The target was methylated-DNA--protein-cysteine methyltransferase, a bacterial DNA repair protein, of which the sequence used may represent a single domain. The site comprised two helical stretches and their adjoining loops, where a phenylalanine lay among glutamate, lysine and arginine side chains.

Target sequence: MKQAEKDGDLVWATLQTAKGPVRVGWGKQGLSRIELGGSGKDSASIPDELKSLKQDLENFFSGRKTRFKVRLNLTDEPEFTRKVLLACARIPFGETRTYGDLAREVGNPRAARAVGQAMARNPIPVVIPCHRVLGSGGGLGGFGCGLDWKRFLLSLEGVSV

Starting minibinder, 63 residues: MTAMERTFEYYFGGDVDPDDPEQVREMADVYLFNVEGKGNYDPDHPLFQRVYAEVVALVRARR

Computed backbone of the complex, before any changes:
């Protein structure tokens, strides 16, 4: 098995949003981390792909419908988690799914609880849009970065919860 | 830490009721997905039955 890519090996950029700073960590295999409300030292030089992603994220946080075309680094995730995160990445802007919907999509329809844990450990929120995944009763469910961020992201997308 | 123990902690927070067949089936399915590449096994499948029993034993030993 490959070793997890360490945070010290990532190239970092920060963007400011109305809710606070967002840090973006770029590794050799592509986008590896997004930290909502994160702080830290930015890298002096960033690759063109990260510059482009930063612009797309700025457009998204301004409320524009944005589709992210970027390499995702999920190589260190267990197979179930990787499949769940990739299914989540396909949820369109302004749409939502339930945890059970994702469980069914990945071919493990009984695994809604495990899907919830995979979502909670999402290393790349926003681009992998775990905020678009709701509880079966229409409630917010959980969110690894806190429910205030989840409400903010859904509001940007015009989704009432 | 075994693959089954990692499944127990990672996806279930060490919190599965061994007397609730639905919880045990969920953990068994997720474990099998990670080690075999697919889940949603027939409950009568011999591998699933064996893994089901292993999940119950692991969870009870941790109580």
């Amino acid at each position: 098995m490959k070793q997890a890519e360490k945070d010290g090996d990532l190239v970092w950029a920060t963007l400011q949003t109305a809710k606070g700073p967002v840090r973006v960590g770029w590794g050799k295999q592509g986008l590896s981390r997004i930290e909502l409300g994160g702080s830290g030292k930015d890298s002096a030089s960033i690759p063109d792909e990260l510059k482009s992603l930063k612009q797309d994220l700025e457009n998204f946080f301004s409320g524009r419908k944005t589709r992210f075309k970027v390499r995702l680094n999920l190589t260190d995730e267990p197979e179930f988690t990787r499949k769940v995160l990739l299914a989540c990445a396909r949820i369109p802007f302004g749409e939502t799914r339930t945890y059970g919907d994702l469980a069914r999509e990945v071919g493990n329809p009984r695994a809604a609880r495990a899907v919830g844990q995979a979502m909670a450990r999402n290393p790349i929120p926003v681009v992998i849009p775990c905020h678009r995944v709701l509880g079966s009763g229409g409630g917010l469910g959980g969110f690894g970065c806190g429910l205030d961020w989840k409400r903010f992201l859904l509001s940007l997308e015009g989704v009432s919860v | 830490m075994t693959a089954m123990e990692r499944t127990f902690e990672y996806y279930f927070g060490g919190d599965v009721d061994p007397d609730d067949p639905e919880q045990v089936r969920e953990m068994a399915d997720v474990y099998l997905f990670n080690v075999e590449g697919k889940g949603n096994y027939d409950p009568d499948h011999p591998l699933f039955q064996r893994v089901y029993a292993e999940v119950v034993a692991l969870v009870r030993a941790r109580r």

All structures and outcomes described here were predicted by a model, and none was measured. Each variant was made by editing the binder that was then the running best, and was compared with it.

## Variant 1: N34R

Asn34, in the binder's second helix, hydrogen-bonded to the backbone of target Glu79 and Phe80. Replacing it with arginine gave a far poorer predicted binder. The variant could not be placed reliably on the target, perhaps because arginine was too long to reproduce those close backbone contacts.

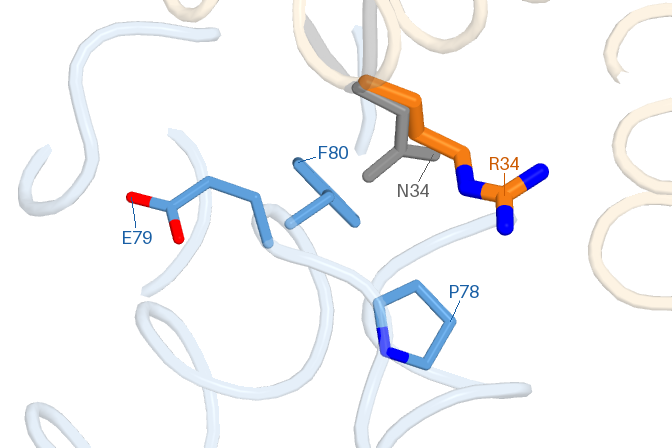
N34R is overlaid on the earlier pose near target Pro78, Glu79 and Phe80, with the old side chain gray, the new one orange and target residues blue. Throughout, dashed lines are the polar contacts of just the one model drawn; only those that persist from model to model count as bonds in the text.

## Variant 2: Y11F/F12V

Both edits fell in the first helix. Tyr11 lay against target Phe80 and Ala114 and hydrogen-bonded to the side chain and backbone of Thr81, while Phe12 met target Arg113 through packing and a backbone hydrogen bond. The result was a much poorer predicted binder, with no dependable binding geometry. Loss of either the tyrosine hydroxyl or the phenylalanine ring could have been responsible.

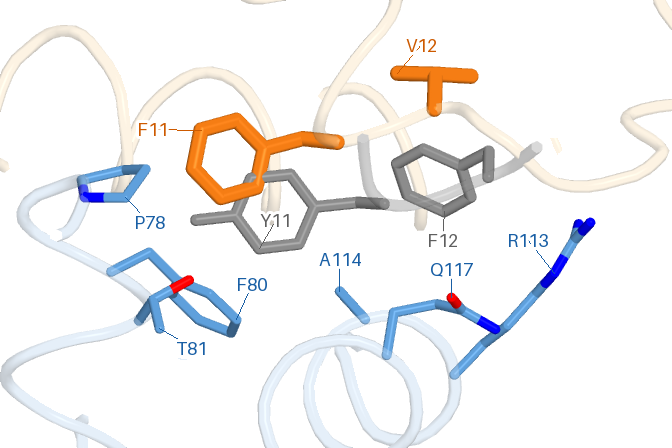
Y11F/F12V is overlaid on the earlier pose beside target Phe80, Thr81, Arg113 and Ala114.

## Variant 3: Y11V/D15Q

Valine replaced Tyr11, the partner of target Phe80 and Thr81, and glutamine replaced Asp15, a loop residue salt-bridged to target Arg113. This variant was a far poorer predicted binder. Its position on the target was uncertain. Valine presumably could not span the space the tyrosine had filled, although the lost charge may also have mattered.

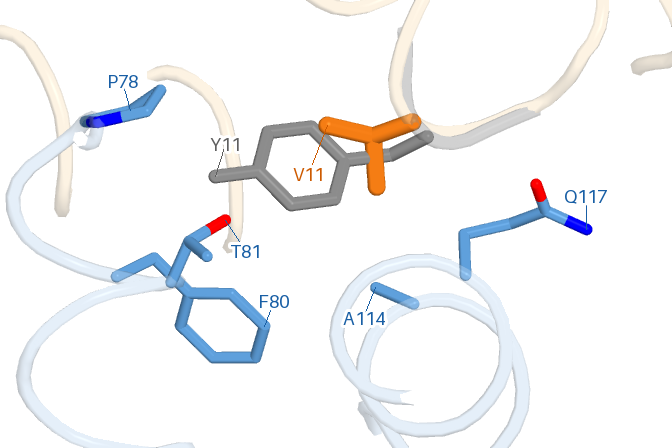
Y11V is superimposed on the earlier pose near target Phe80, Thr81 and Ala114.

## Variant 4: F33D/N40D

Aspartates replaced Phe33, which rested on target Glu79, Phe80 and Lys83 from the second helix, and Asn40, a loop residue touching target Pro109. Together they produced a better predicted binder, which became the running best.

Asp33 still touched target Phe80, and added a salt bridge to Lys83 and a hydrogen bond to Asn108. Asp40 stayed against target Pro109 and formed a salt bridge with Arg110. Elsewhere, binder Arg25 and Val30 gained packing against target Arg110 and Ala114, respectively, and binder Asp29 gained a backbone hydrogen bond with target Asn108. Matching the site's positive charges probably helped, though the two contributions could not be separated.

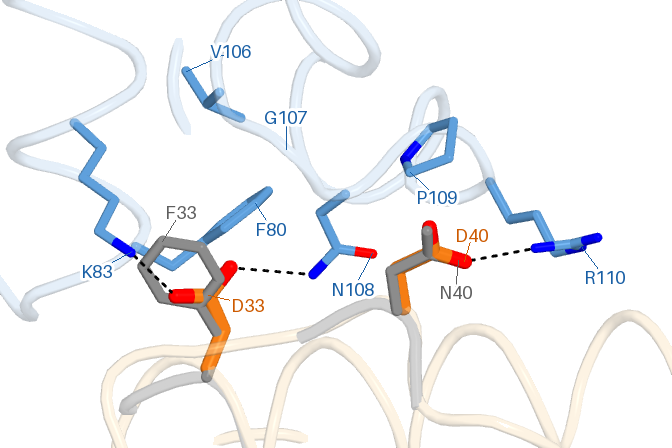
F33D/N40D is shown with target Phe80, Lys83, Asn108, Pro109 and Arg110.

## Variant 5: G13D

Gly13, in the loop after the binder's first helix, had no persistent contact with the target. An aspartate there made a far better predicted binder, and the edit was carried forward. Asp13 hydrogen-bonded to target Gln117 and formed a salt bridge with Arg121. The gain likely came from reaching these polar partners without giving up an existing side chain.

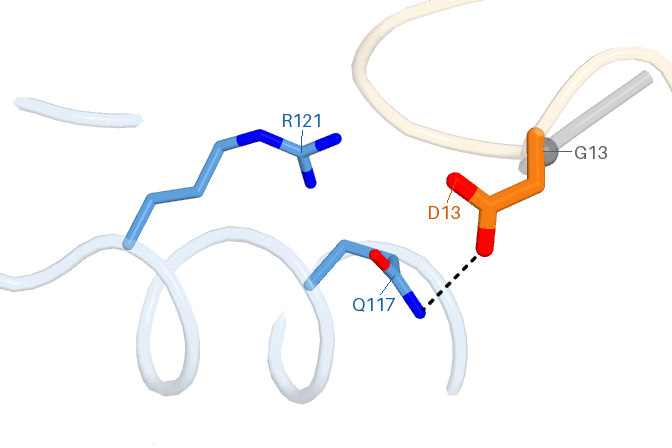
G13D is shown beside target Gln117 and Arg121.

## Variant 6: D15E/G37D

Two binder loop residues were edited: Asp15, which held target Arg113 by a salt bridge and a backbone hydrogen bond, and Gly37, which by now had a backbone hydrogen bond with target Lys83. The pair yielded a poorer predicted binder. Glu15 kept only the backbone bond. Asp37 formed a salt bridge with target Lys83 but also pressed against Glu79, so repulsion between like charges may have outweighed the new attraction.

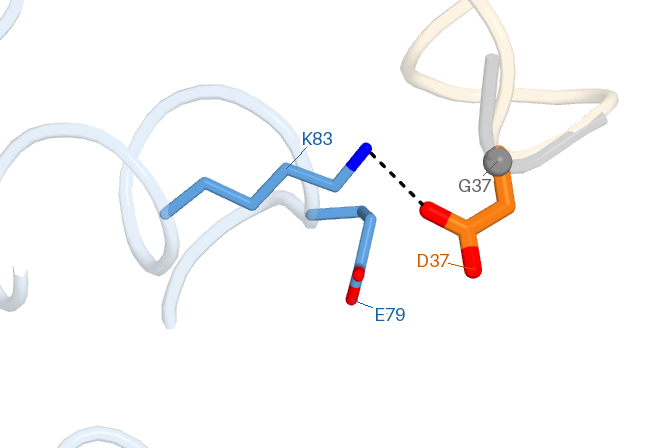
G37D appears with target Glu79 and Lys83.

## Variant 7: Y11V/D33W

This variant exchanged Tyr11, bonded to target Thr81, for valine, and Asp33, bonded to target Lys83 and Asn108, for tryptophan. It was a much poorer predicted binder than the running best. No convincing complex emerged, plausibly because polar contacts were removed from both interface helices at once.

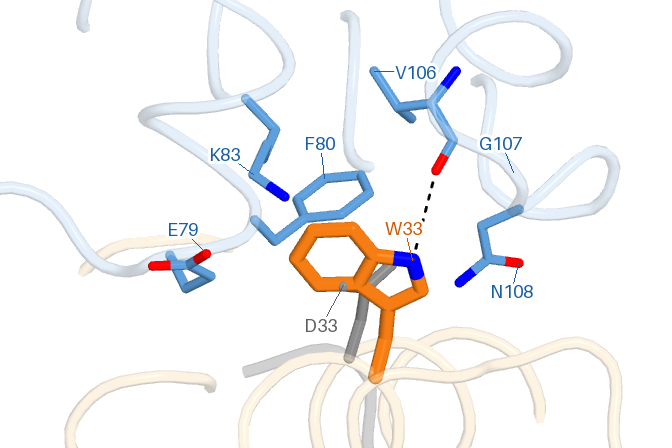
D33W is drawn among target Glu79, Phe80, Lys83 and Asn108.

## Variant 8: F12E/D40E

Glutamate replaced both Phe12, which lay along target Arg113, and Asp40, which at this stage touched target Pro109 without its earlier salt bridge. A far poorer predicted binder resulted, and its placement was unresolved. An opposite charge may have been no substitute for a ring against the arginine, but the longer side chain at position 40 could also have contributed.

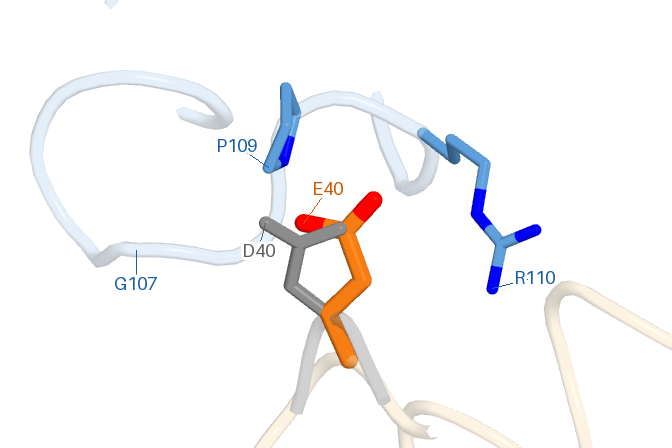
D40E is shown near target Gly107, Pro109 and Arg110.

## Variant 9: D33F/K38E

Asp33, the partner of target Lys83 and Asn108, reverted to phenylalanine, while Lys38, which only grazed target Lys83, became glutamate. The combination was a poorer predicted binder. Phe33 again rested on target Glu79, Phe80 and Lys83, and Glu38 made no lasting contact. Binder Glu26 gained packing against target Arg113, but binder Asp29 and Gly37 lost their backbone hydrogen bonds to the target. This suggested that Asp33 supported a wider polar network, although K38E was not tested separately.

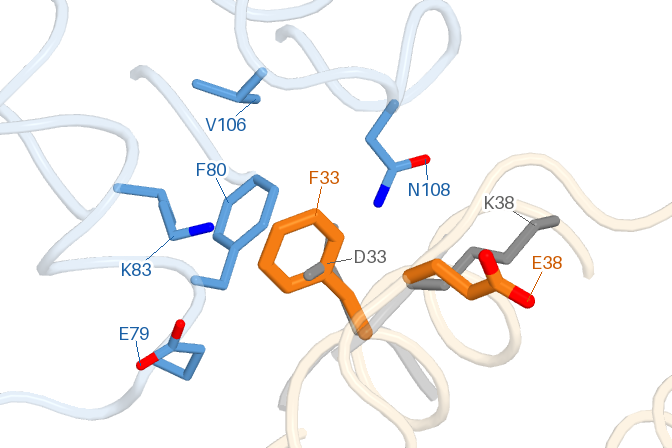
D33F/K38E appears with target Glu79, Phe80, Lys83 and Asn108.

## Variant 10: F12I

Isoleucine took the place of Phe12, which packed against target Arg113 and shared a backbone hydrogen bond with it. That edit alone gave a far poorer predicted binder, with no reliable docked arrangement. Hydrophobicity was apparently not enough, probably because a flat ring can lie along an arginine in a way that a branched side chain cannot.

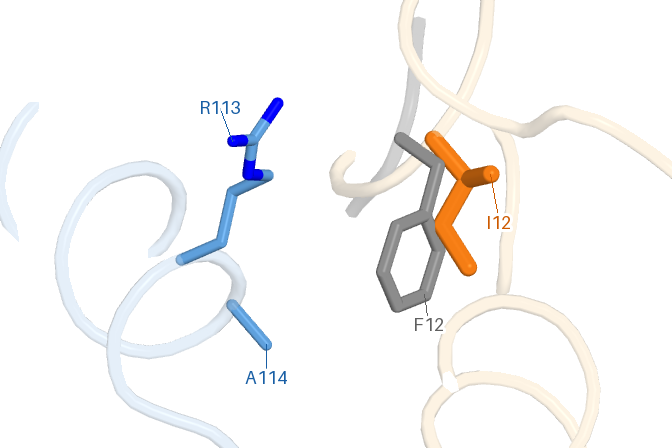
F12I is shown next to target Arg113 and Ala114.

## Variant 11: E9V/D15T

Glu9, in the first helix, made only glancing contact with target Arg121, whereas Asp15 was salt-bridged to target Arg113. With valine and threonine in their places, the variant was a comparable predicted binder, and the running best was retained. Val9 remained peripheral, and Thr15 kept the backbone hydrogen bond without the salt bridge. That bridge therefore seemed dispensable, which made G37D the likelier cause of the decline in variant 6.

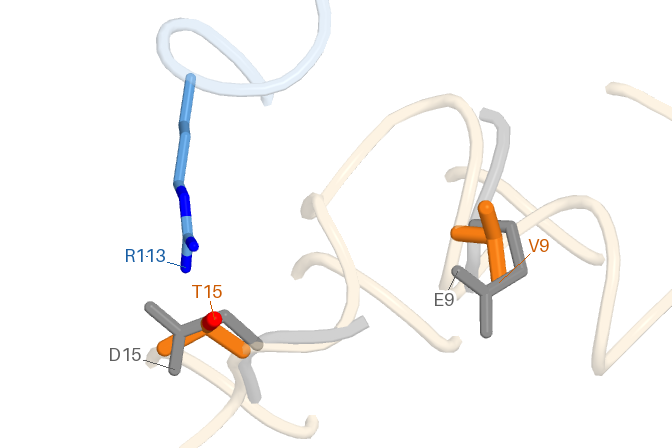
E9V/D15T is drawn with target Arg113.

## Variant 12: D33L/H45D

Leucine replaced Asp33, which contacted target Phe80, Lys83 and Asn108, and aspartate replaced His45, a loop residue with no regular target contact. The outcome was a much poorer predicted binder. Leu33 touched only target Glu79 and Phe80, and Asp45 found no partner. Binder Asp29 and Gly37 lost their backbone hydrogen bonds, and Val30 lost contact with target Ala114. The resemblance to variant 9 pointed to removal of Asp33, without excluding an effect of H45D.

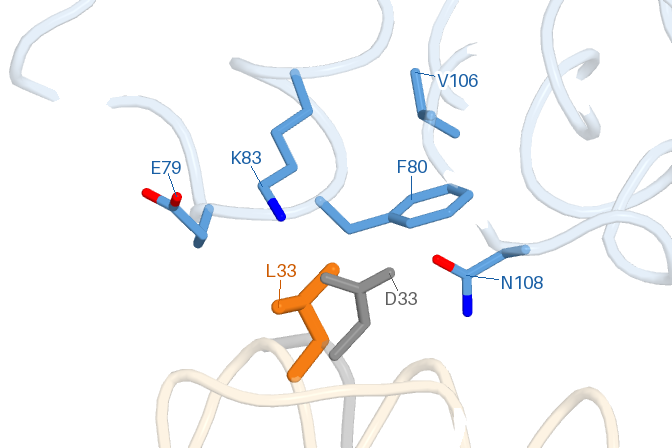
D33L is shown among target Glu79, Phe80, Lys83 and Asn108.

## Variant 13: Y11T/D29L

Tyr11, set against target Phe80, Thr81 and Ala114, became threonine, and Asp29, linked to target Asn108 by a backbone hydrogen bond, became leucine. These edits made a far poorer predicted binder whose orientation could not be established. Threonine has a hydroxyl but was probably too short to put it where tyrosine did. The share due to D29L remained unknown.

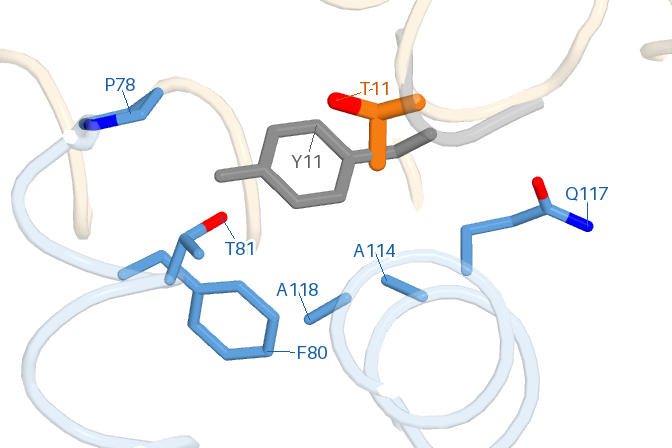
Y11T is overlaid on the earlier pose near target Phe80, Thr81 and Ala114.

## Variant 14: Y11V/D13Q

Here valine replaced Tyr11 beside target Phe80 and Thr81, and glutamine replaced Asp13, which engaged target Gln117 and Arg121. Relative to the running best, this was a far poorer predicted binder. Like the other variants carrying Y11V, it had no trustworthy binding mode, so the cost of neutralizing position 13 could not be judged.

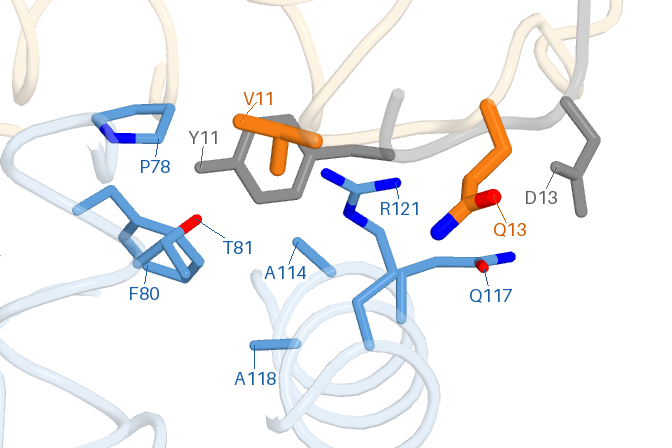
Y11V/D13Q appears with target Phe80, Thr81, Gln117 and Arg121.

## Variant 15: D40W

Binder Asp40, in contact with target Pro109, was changed to tryptophan. The variant proved a much poorer predicted binder. Trp40 still lay against the proline, so the contacts did not explain the result. A small acidic residue may simply have suited the neighborhood of target Arg110 better than a bulky aromatic one.

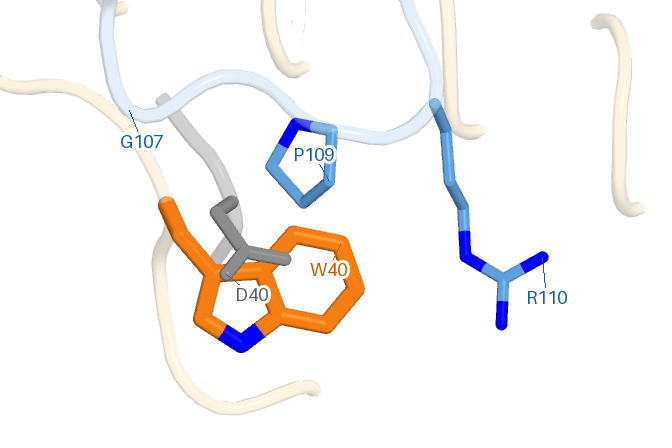
D40W is drawn beside target Gly107, Pro109 and Arg110.

## Variant 16: Q49K/V59A

Gln49 and Val59, both in the binder's third helix, had no sustained contact with the target. Changing them to lysine and alanine gave a better predicted binder, which became the running best. Neither new residue engaged the target, leaving the gain unexplained by contacts. An effect on the binder's own fold was possible.

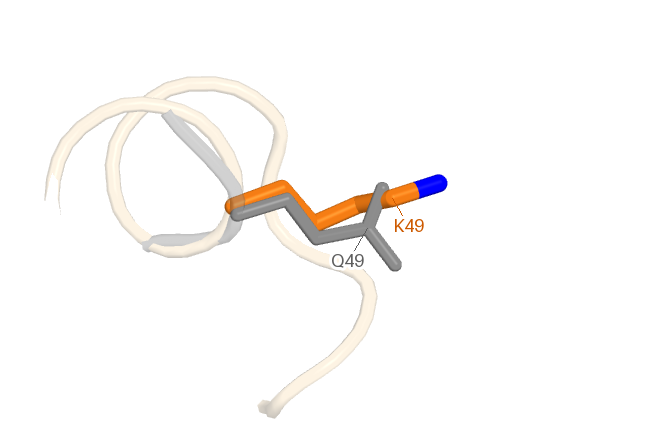
Q49K is shown with no target residue near enough to be drawn.

## Variant 17: Y11E/D29Y

Glutamate replaced Tyr11, which contacted target Phe80, Thr81 and Ala114, and tyrosine replaced Asp29, which had a backbone hydrogen bond with target Asn108. What resulted was a far poorer predicted binder without a well-defined complex. A charge was probably ill suited to the largely nonpolar surface that the ring had covered, though added bulk at position 29 may also have interfered.

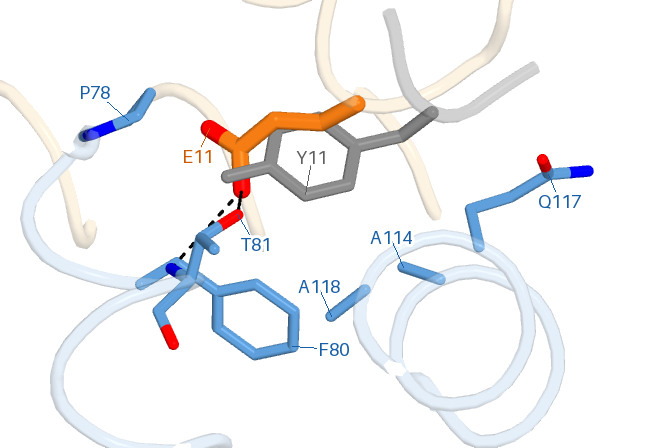
Y11E is shown among target Pro78, Phe80, Thr81 and Ala114.

## Variant 18: E9D/N34D

Aspartate was placed at Glu9, which brushed target Arg121, and at Asn34, which bonded to the backbone of target Glu79 and Phe80. This made a poorer predicted binder. Both positions kept their contacts, which therefore offered no direct explanation. A new negative charge near target Glu79 was one possible cause, but N34D was not isolated.

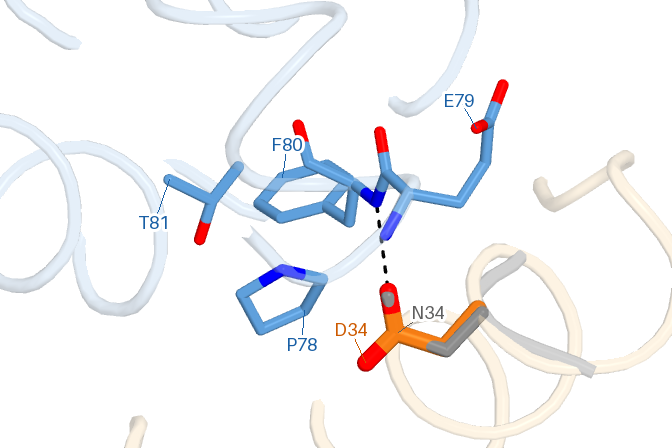
N34D appears with target Pro78, Glu79, Phe80 and Thr81.

## The final design and the target's preferences

The overall best was variant 16, which carried G13D/F33D/N40D/Q49K/V59A. It was a far better predicted binder than the starting design, and its interface was modelled with confidence.

Final sequence: MTAMERTFEYYFDGDVDPDDPEQVREMADVYLDNVEGKGDYDPDHPLFKRVYAEVVALARARR

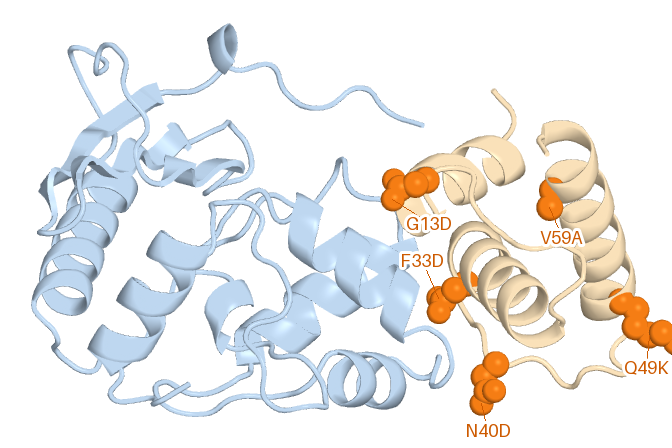
The final complex is shown with the target pale blue, the binder pale orange and the side chains that differ from the start as orange spheres.

The predictions favored two aromatic residues in the binder's first helix: Tyr11 against target Phe80, Thr81 and Ala114, and Phe12 against target Arg113. Every replacement of either came with a large predicted loss, although only Phe12 was edited alone. Binder Tyr10, Glu26 and Val30 also formed part of the interface but were never varied.

Around these, the predictions favored short polar side chains: Asp33 facing target Lys83 and Asn108, neutral Asn34 at the backbone of target Glu79 and Phe80, and Asp40 beside target Pro109. Aspartate at position 13 gave the clearest single gain, although its contacts with target Gln117 and Arg121 were not among those seen in the final model. Positions 9 and 15 tolerated losing their charges together.

Negative charge thus appeared useful at particular positions, and variants that added it near target Glu79, at binder position 34 or 37, fared worse. The predictions also favored avoiding arginine at 34, hydrophobic residues at 33, tryptophan at 40 and any loss of the rings at 11 and 12.